# Shaping an antibody Fv against elongation factor P

The target is a sequence from Maritimibacter sp. annotated as elongation factor P, and it may represent a single domain.

Target sequence: MRTILIANERYRTTAGSLAAVFALLAPGAALADRIDGAWCAPDGTQRVTIDGPEITLGSGTVVTGQYTRHEFLYTAPEGASDAGTEIYMRQLGEQDVDVYRDTDPPERWHRCQAVVS

The site is a surface of strands and neighboring loops, where hydrophobic and aromatic side chains lie among charged ones. The binder is an antibody Fv with a heavy chain (HC) and a light chain (LC).

Starting design: VH: DVQLQESGPSLVKPSQTLSLTCSVTGDSITYGAWSWIRKFPGNRLEYMGYVEFDGDIYYNPSLKSRISITRDTSKNQYYLDLNSVTTEDTATYYCANGVRIYWGQGTLVTVSA VL: DIVLTQSPATLSVTPGNSVSLSCRASQSVSLLLHWYQQKSHESPRLLIKFATTRASGIPSRFSGSGSGTDFTLSINSVETEDFGMYFCQQMLQDPPTFGGGTKLEIK

Backbone model:
């Protein structure tokens, strides 16, 4: 059911973004399958947060990238230590994403664990 | 070691449905993406579609009215159905994982009266 | 659709010599360009992923270069086992597309 209704919806970041009407019979599960959310490096030193076409870096800087359901592509912003690096993220499962920096071998990042206060 | 193996008929009559199975061992189809690709006589490759770890499906628009990809995660298999075939659908059909590191051996399907 | 144009269509080479195979995209595919080898009666084999990264088990005589629209697969000191078809494939835009292939054959 879910696959038929939303499976062919792929978007790149565009100036004329279409507003997708989110109609859910099981809303939490559909949203949980997307690349959106917080991703943490395996060494614990880096964090990014994806919200649609926007990615928030550990510095707090927000970058607009190319966004699909399971992929994200952005260029590291001016002022970052890695400025100009192309970063491609490919989701492999609910908890796993491969992160490619330019032509380097990928790192496996995971969803950040919740902080309990 | 991930292995993919295509199975199904090698001969299909025009107007029938071509149905293929990809059996996967060594990895779960609930991880990554899983594709169908075909190679026509003359070495042209066409990406037909894929199913992702969460069941999300993509179909090449050139096939969208005729193609169906489904899966059975309990058997670790995914399937291709191509409706209303013609002789132009004669090709070697491959299944492959999403980064195309692993390909099945391919199965030649001939569409002939 | 993004069209990938491979050249030359056929490349004849004496073993031991080096060659370069070209793939040109109709629009930028960034670094999302892969190279495959296919020998007669075999399945495609991933050689290079993301323009330049050799896949596991691929000999160092294979290398990839380029980004954006112009990509090259280089084979240093071609061996007899290297003859066959070579395809590039982009995965930035759906549908993913393949080039028409370059046949590498013995001179």
């Amino acid at each position: 059911m879910r696959t038929i209704l939303i499976a062919n919806e792929r978007y790149r970041t565009t100036a004329g973004s279409l507003a997708a009407v989110f109609a859910l019979l099981a809303p939490g599960a559909a949203l949980a399958d997307r690349i959106d959310g917080a991703w943490c490096a395996p060494d614990g030193t880096q964090r990014v947060t994806i919200d649609g076409p926007e990615i928030t870096l550990g510095s707090g800087t927000v970058v607009t990238g190319q966004y699909t359901r399971h992929e994200f592509l952005y260029t590291a912003p001016e002022g970052a230590s890695d400025a100009g690096t192309e970063i491609y993220m490919r989701q492999l499962g609910e908890q796993d994403v491969d992160v490619y920096r330019d032509t380097d071998p990928p790192e496996r990042w995971h969803r950040c664990q919740a902080v309990v206060s | 070691d991930v292995q993919l193996q295509e199975s199904g008929p090698s001969l299909v009559k025009p107007s029938q449905t071509l149905s293929l199975t990809c059996s996967v061992t060594g990895d779960s189809i609930t991880y990554g993406a899983w594709s169908w690709i075909r190679k026509f006589p003359g070495n042209r490759l066409e990406y037909m579609g894929y199913v992702e770890f969460d069941g999300d499906i993509y179909y090449n628009p050139s096939l969208k009215s005729r193609i169906s990809i489904t899966r059975d995660t309990s058997k670790n298999q995914y399937y291709l159905d191509l409706n209303s075939v013609t002789t132009e659908d004669t090709a070697t059909y491959y299944c492959a994982n999403g980064v195309r590191i692993y390909w099945g051996q391919g199965t030649l399907v001939t569409v002939s009266a | 659709d993004i069209v990938l144009t491979q050249s030359p269509a056929t490349l004849s080479v004496t073993p031991g010599n080096s060659v370069s195979l070209s793939c040109r995209a109709s629009q930028s595919v960034s670094l999302l360009l892969h190279w495959y080898q296919q020998k007669s009666h075999e399945s495609p084999r991933l050689l290079i992923k993301f323009a330049t990264t050799r896949a596991s088990g691929i000999p160092s005589r294979f290398s990839g270069s380029g980004s954006g629209t112009d990509f090259t697969l280089s084979i240093n000191s071609v061996e007899t086992e290297d003859f066959g078809m070579y395809f590039c494939q982009q995965m930035l835009q759906d549908p993913p597309t393949f080039g028409g292939g370059t046949k590498l054959e013995i001179k």

Numbering runs sequentially along each chain rather than following an antibody scheme. All structures and outcomes here are computed predictions, plausible but untested by experiment. Each round makes substitutions in the running best, which at first is the starting design.

## Round 1: HC F53N

HC F53, in CDR-H2, rests against target H70, Q91, L92 and G93. With asparagine in its place, the design is predicted to bind far worse. No reliable pose emerges, but a small polar amide probably cannot replace the ring's broad packing surface. Phenylalanine stays.

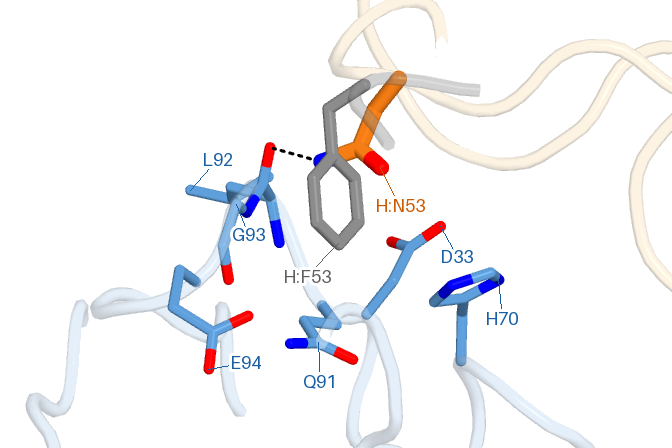
HC F53N is shown with the old side chain gray, the new one orange, and target residues including H70, Q91 and L92 blue. Only one of the repeated predictions is pictured each time, with dashes for its possible hydrogen bonds; the text counts only contacts that most of the models share.

## Round 2: LC S30R and LC L32D

In CDR-L1, LC S30 hydrogen bonds to target E86 and LC L32 leans on target Y88. Changing them to arginine and aspartate makes predicted binding far worse, and both substitutions are dropped. The complex cannot be modelled with confidence. Burying a carboxylate against the tyrosine could be costly, though the bulky arginine may also be responsible.

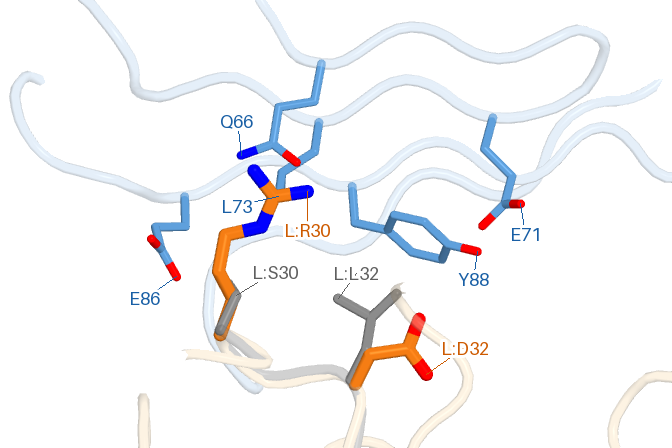
LC S30R and L32D are laid onto the earlier pose near target E86 and Y88.

## Round 3: HC E52T and LC L31Y

HC E52, in CDR-H2, forms a salt bridge with target R90 and both touches and hydrogen bonds to target H70. LC L31, in CDR-L1, only grazes target E86 and D102. The double variant is predicted to bind far worse and is discarded. Its pose is uncertain. Threonine cannot supply the salt bridge, which is a plausible cause, but neither substitution is tested alone.

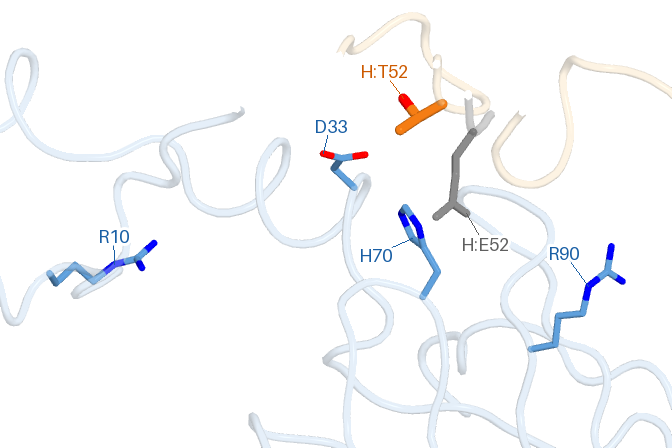
HC E52T appears with target D33, H70 and R90.

## Round 4: LC T52V

Valine replaces LC T52, a CDR-L2 residue with no lasting target contact. Predicted binding is about the same. The pose shifts and the valine meets target T103, but this peripheral contact seems to add little, and the running best is unchanged.

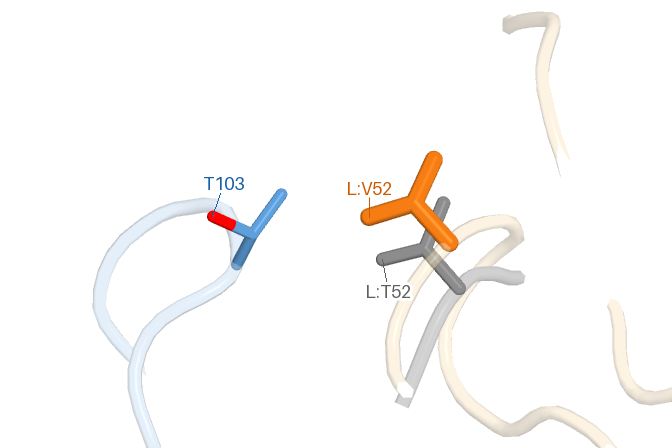
LC T52V is shown beside target T103.

## Round 5: HC D54P

HC D54, in CDR-H2, makes a salt bridge with target R69 and a hydrogen bond to target H70, while pressing against the like-charged target D33. The proline variant is predicted to bind far worse, so aspartate remains. There is no dependable pose to inspect. Proline removes the charge repulsion, but it also gives up the polar contacts and may distort the loop.

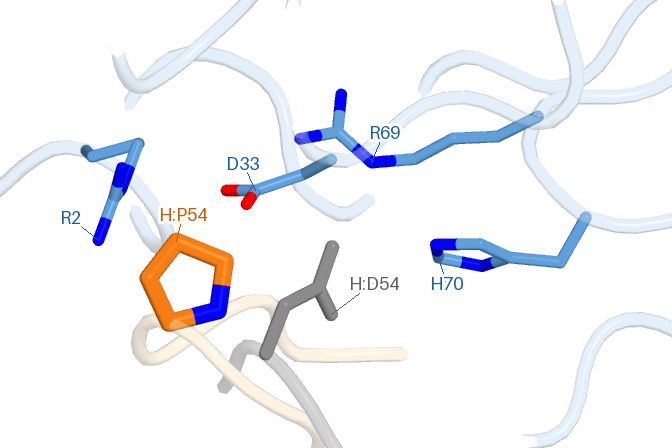
HC D54P is laid onto the earlier pose near target D33, R69 and H70.

## Round 6: HC F53Y

Tyrosine adds a hydroxyl to the HC F53 ring, which lies over target H70 and Q91 through G93. The design is predicted to bind about as well as before, and the substitution is not adopted. In a shifted pose, tyrosine keeps that packing, reaches target E94, and hydrogen bonds to target Q91 and E94. Meanwhile HC D54 loses its salt bridge with target R69, so gains and losses may cancel.

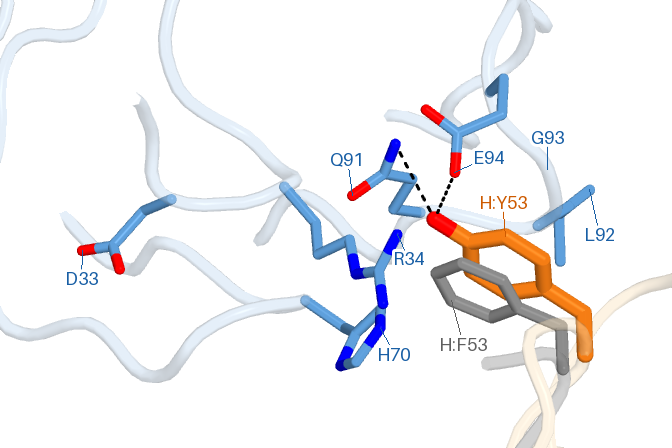
HC F53Y is drawn with target H70 and Q91 through E94.

## Round 7: HC Y31F and HC F53G

HC Y31, in CDR-H1, sits against target L92 and D96 and hydrogen bonds to target D96 and R108. It loses its hydroxyl here, while HC F53 loses the whole side chain that covers target H70 and Q91 through G93. Binding is predicted to be far worse, and neither change is kept. No trustworthy pose is found. Round 1 suggests that losing the ring could suffice, leaving the hydroxyl's value unknown.

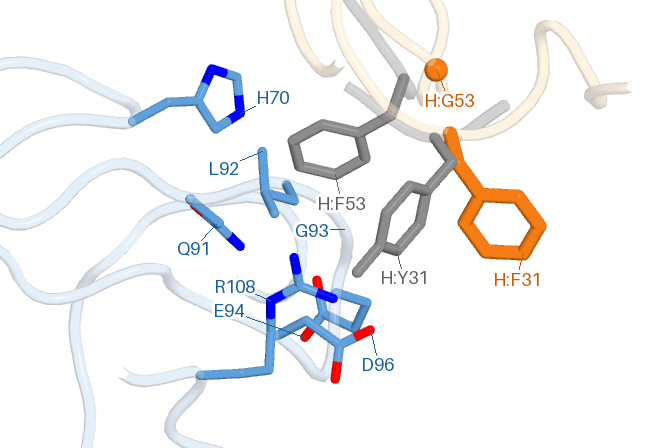
HC Y31F and F53G are laid onto the earlier pose near target H70, L92, D96 and R108.

## Round 8: HC I57T and LC L31F

Both original residues make only glancing contact: HC I57, in CDR-H2, with target T3, and LC L31 with target E86 and D102. This variant is predicted to bind better and becomes the running best, carrying both substitutions forward.

The pose shifts, and LC F31 settles against target E86, Y88, Y100 and D102, while HC T57 has no steady contact. A phenyl ring suits a patch of tyrosines, so the added packing is a likely explanation, although the two effects are not separated. The similar LC L31Y in round 3 came with a different partner substitution and cannot be compared directly.

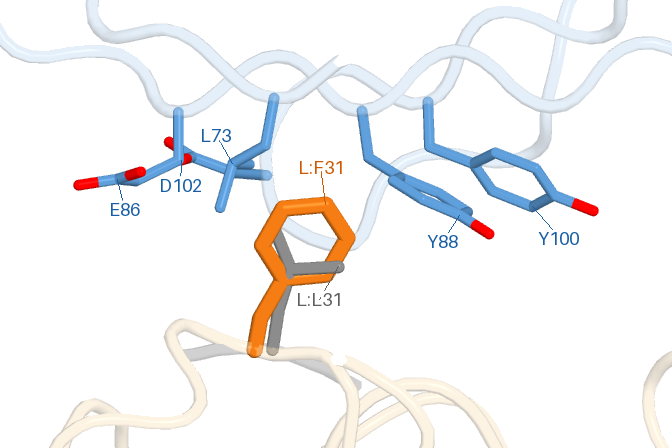
LC L31F is shown with target E86, Y88, Y100 and D102.

## Round 9: HC D54Q

Glutamine removes the charge of HC D54, which lies near target D33 and bonds with target R69 and H70. The prediction is far worse binding, and aspartate is retained. In the shifted pose, glutamine still touches target D33 but trades the R69 and H70 bonds for a hydrogen bond to target E94. HC D56 now approaches target D33, so the repulsion appears to have moved to a neighbor while useful contacts are lost.

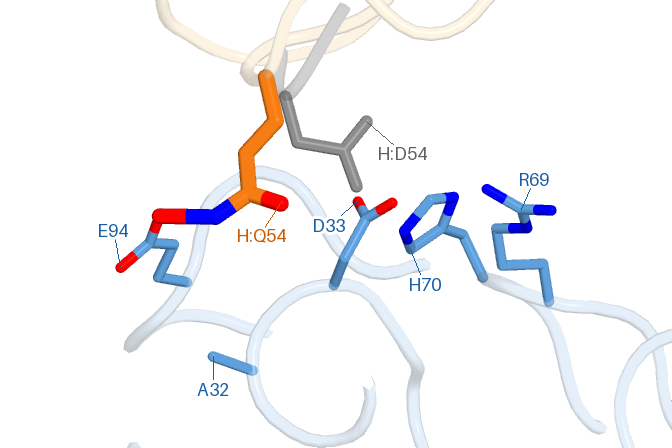
HC D54Q appears among target D33, R69, H70 and E94.

## Round 10: HC I101L

HC I101, in CDR-H3, makes no steady contact with the target. With its isomer leucine, the design is predicted to bind better, and it becomes the running best. Leucine makes no steady contact either. The pose shifts and HC E52 loses its hydrogen bond to target H70, so the contacts do not explain the gain. An indirect effect on loop packing is possible.

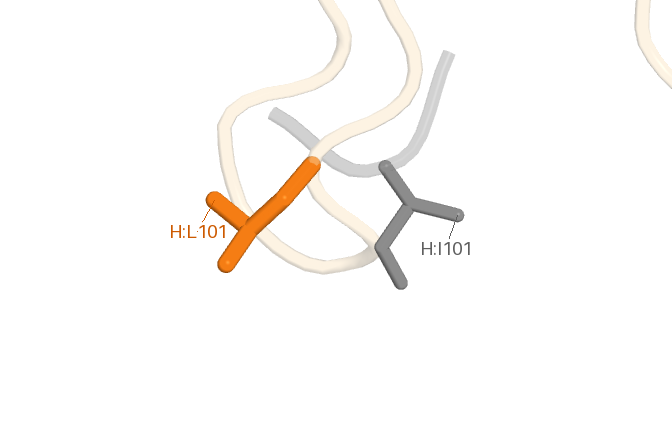
HC I101L is shown with no target residue near enough to draw.

## Round 11: HC F53M

In the running best, HC F53 covers target H70 and Q91 through E94. Methionine here is predicted to make binding far worse and is rejected. It keeps these neighbors apart from E94, and the shifted pose even restores the hydrogen bond from HC E52 to target H70 and adds LC contacts with target D102 and T103. A flexible chain can apparently touch much the same residues without fitting them as a flat, rigid ring does.

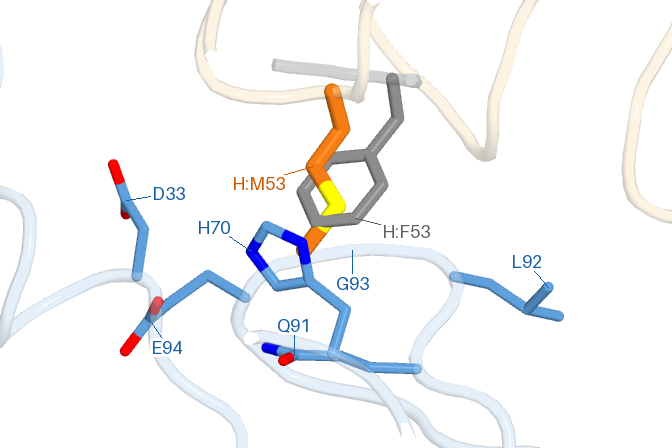
HC F53M is drawn with target H70 and Q91 through E94.

## Round 12: HC F53W and LC L92F

Two side chains grow: HC F53, lying on target H70 and Q91 through E94, and LC L92, in CDR-L3, which touches target L73. Predicted binding is essentially unchanged, and the running best stands.

Both new rings keep the old partners, and tryptophan also reaches target R34. As the pose shifts, HC D54 leaves target D33 and R69 and forms a salt bridge with target R34. A larger aromatic seems tolerated at HC 53, though the two substitutions could offset each other.

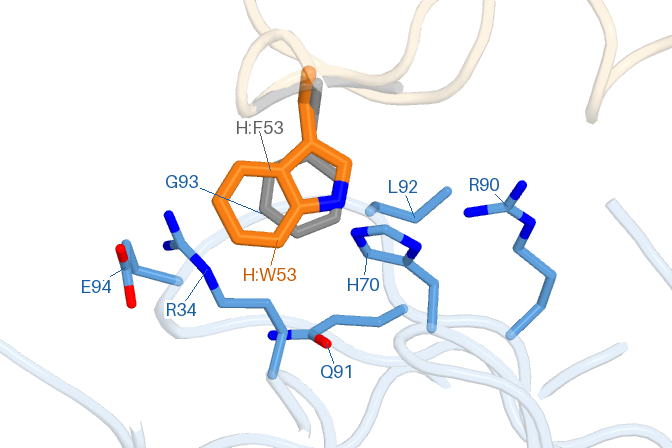
HC F53W is shown with target R34, H70 and R90 through E94.

## Round 13: HC G32A and HC V99T

HC G32, in CDR-H1, shares a backbone hydrogen bond with target L92, and HC V99, in CDR-H3, nestles against target R90 and L92. The pair of substitutions is predicted to make binding worse and is set aside. Alanine preserves the backbone bond in a shifted pose, and LC F31 gains contact with target D102, but threonine has no steady target contact. Its hydroxyl may suit this spot less than valine's methyl, although a cost from alanine cannot be excluded.

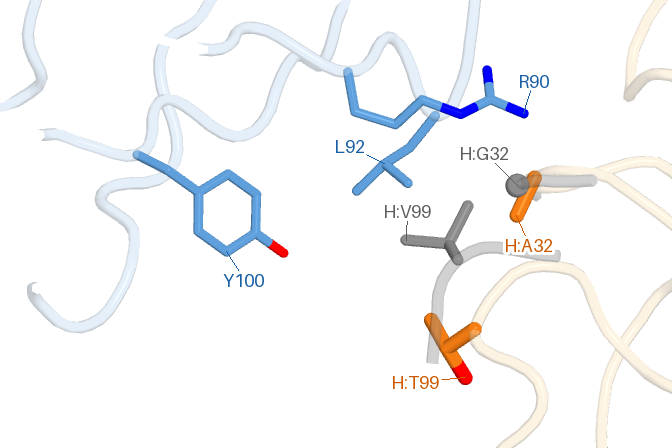
HC G32A and V99T appear with target R90, L92 and Y100.

## Round 14: HC V99M and LC M91K

Methionine replaces HC V99 beside target R90 and L92, and lysine replaces LC M91, a CDR-L3 residue that just brushes target E71. The resulting design is predicted to bind far worse and is not carried forward.

Lysine forms a salt bridge with target E71 but also sits near the positive target R90. HC M99 loses the valine's packing and merely skims target Y100. The shifted pose adds LC contacts with target D102 and T103 but breaks the bridge from HC D54 to target R69. Repulsion and lost contacts probably outweigh the new ion pair.

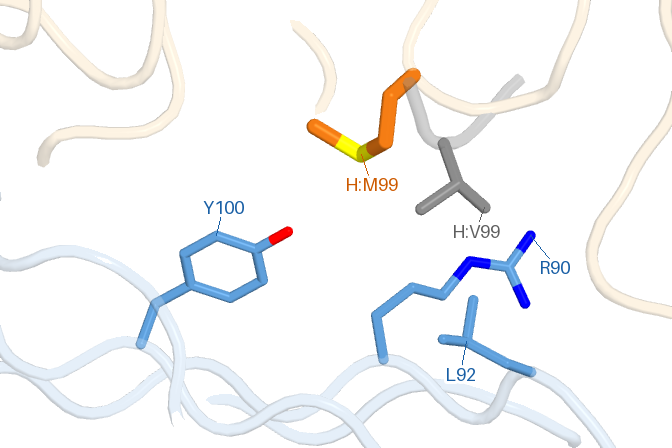
HC V99M is drawn with target R90, L92 and Y100.

## Round 15: HC F53K and LC S30E

Charged residues replace both the HC F53 ring, over target H70 and Q91 through E94, and LC S30, the hydrogen-bond partner of target E86. Predicted binding is far worse, so both are dropped. The Fv adopts a different pose, with HC K53 bridging to target D43 and E107. LC E30 pairs with target R90 and hydrogen bonds to target Y88, close to the like-charged target E71. These new bonds apparently cannot make up for the original fit.

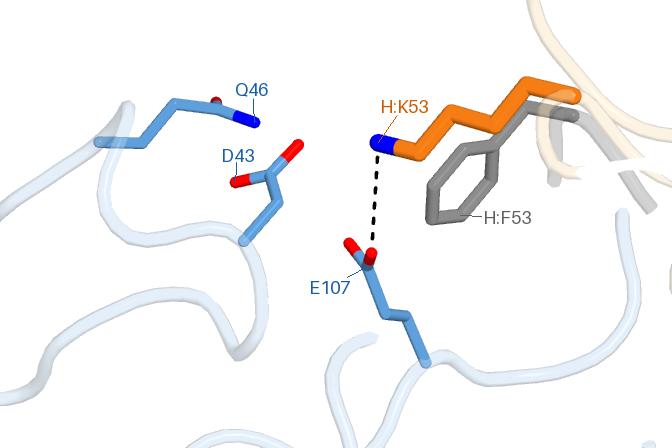
HC F53K is shown near target D43, Q46 and E107, with the old binder laid onto the new pose.

## Round 16: HC F53L

Leucine keeps HC position 53 hydrophobic but removes the ring that meets target H70 and Q91 through E94. This design is predicted to bind far worse, and phenylalanine stays. The pose shifts, leucine finds no steady contact, and HC D54 loses its salt bridge with target R69. As with methionine, hydrophobicity alone seems insufficient.

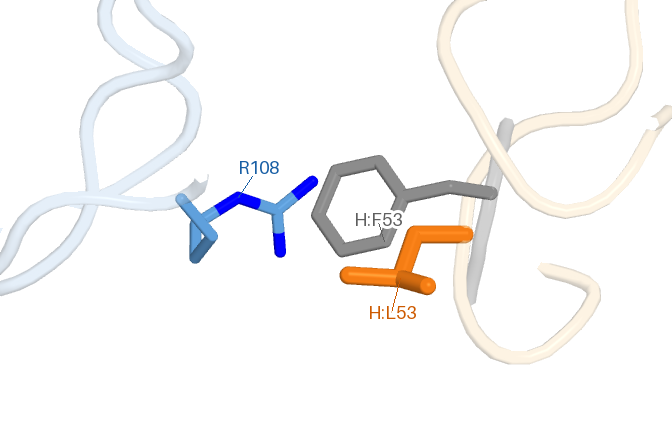
HC F53L is shown with target R108, with the old binder laid onto the new pose.

## The final design

The overall best is the design from round 10, which carries HC I57T, HC I101L and LC L31F. It is predicted to bind far better than the starting design, and its interface is modelled with confidence.

Final design: VH: DVQLQESGPSLVKPSQTLSLTCSVTGDSITYGAWSWIRKFPGNRLEYMGYVEFDGDTYYNPSLKSRISITRDTSKNQYYLDLNSVTTEDTATYYCANGVRLYWGQGTLVTVSA VL: DIVLTQSPATLSVTPGNSVSLSCRASQSVSFLLHWYQQKSHESPRLLIKFATTRASGIPSRFSGSGSGTDFTLSINSVETEDFGMYFCQQMLQDPPTFGGGTKLEIK

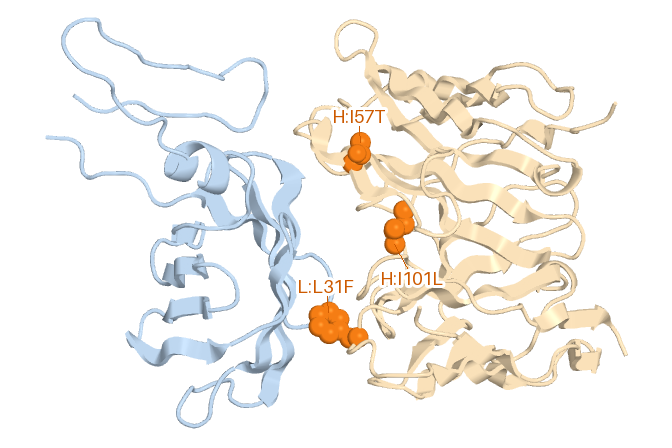
The final complex is shown with the target pale blue, the binder pale orange, and the side chains that differ from the start as orange spheres.

## What this target wants from a binder

The predictions favor an aromatic ring at HC 53, over target H70 and Q91 through E94. Phenylalanine and tyrosine fare similarly, and tryptophan appears tolerated. Around the ring, the favored design keeps acidic side chains: HC E52 pairs with target R90, and HC D54 and D56 with target R69. HC Y31, the backbone of HC G32 and the compact, nonpolar HC V99 gather around target L92.

On the LC side, the predictions favor aromatic and hydrophobic packing from F31, L32 and F50 over the patch formed by target Y88 and Y100. At its edges, LC S30 hydrogen bonds to target E86, LC L92 meets target L73, and LC K49 pairs with target D104. Leucine is preferred to isoleucine at HC 101 despite making no steady contact.

The clearest things to avoid are a nonaromatic residue at HC 53 and proline or glutamine at HC 54. Paired substitutions also caution, less directly, against removing the acid at HC 52, replacing HC V99, or adding charge at LC 30, 32 or 91.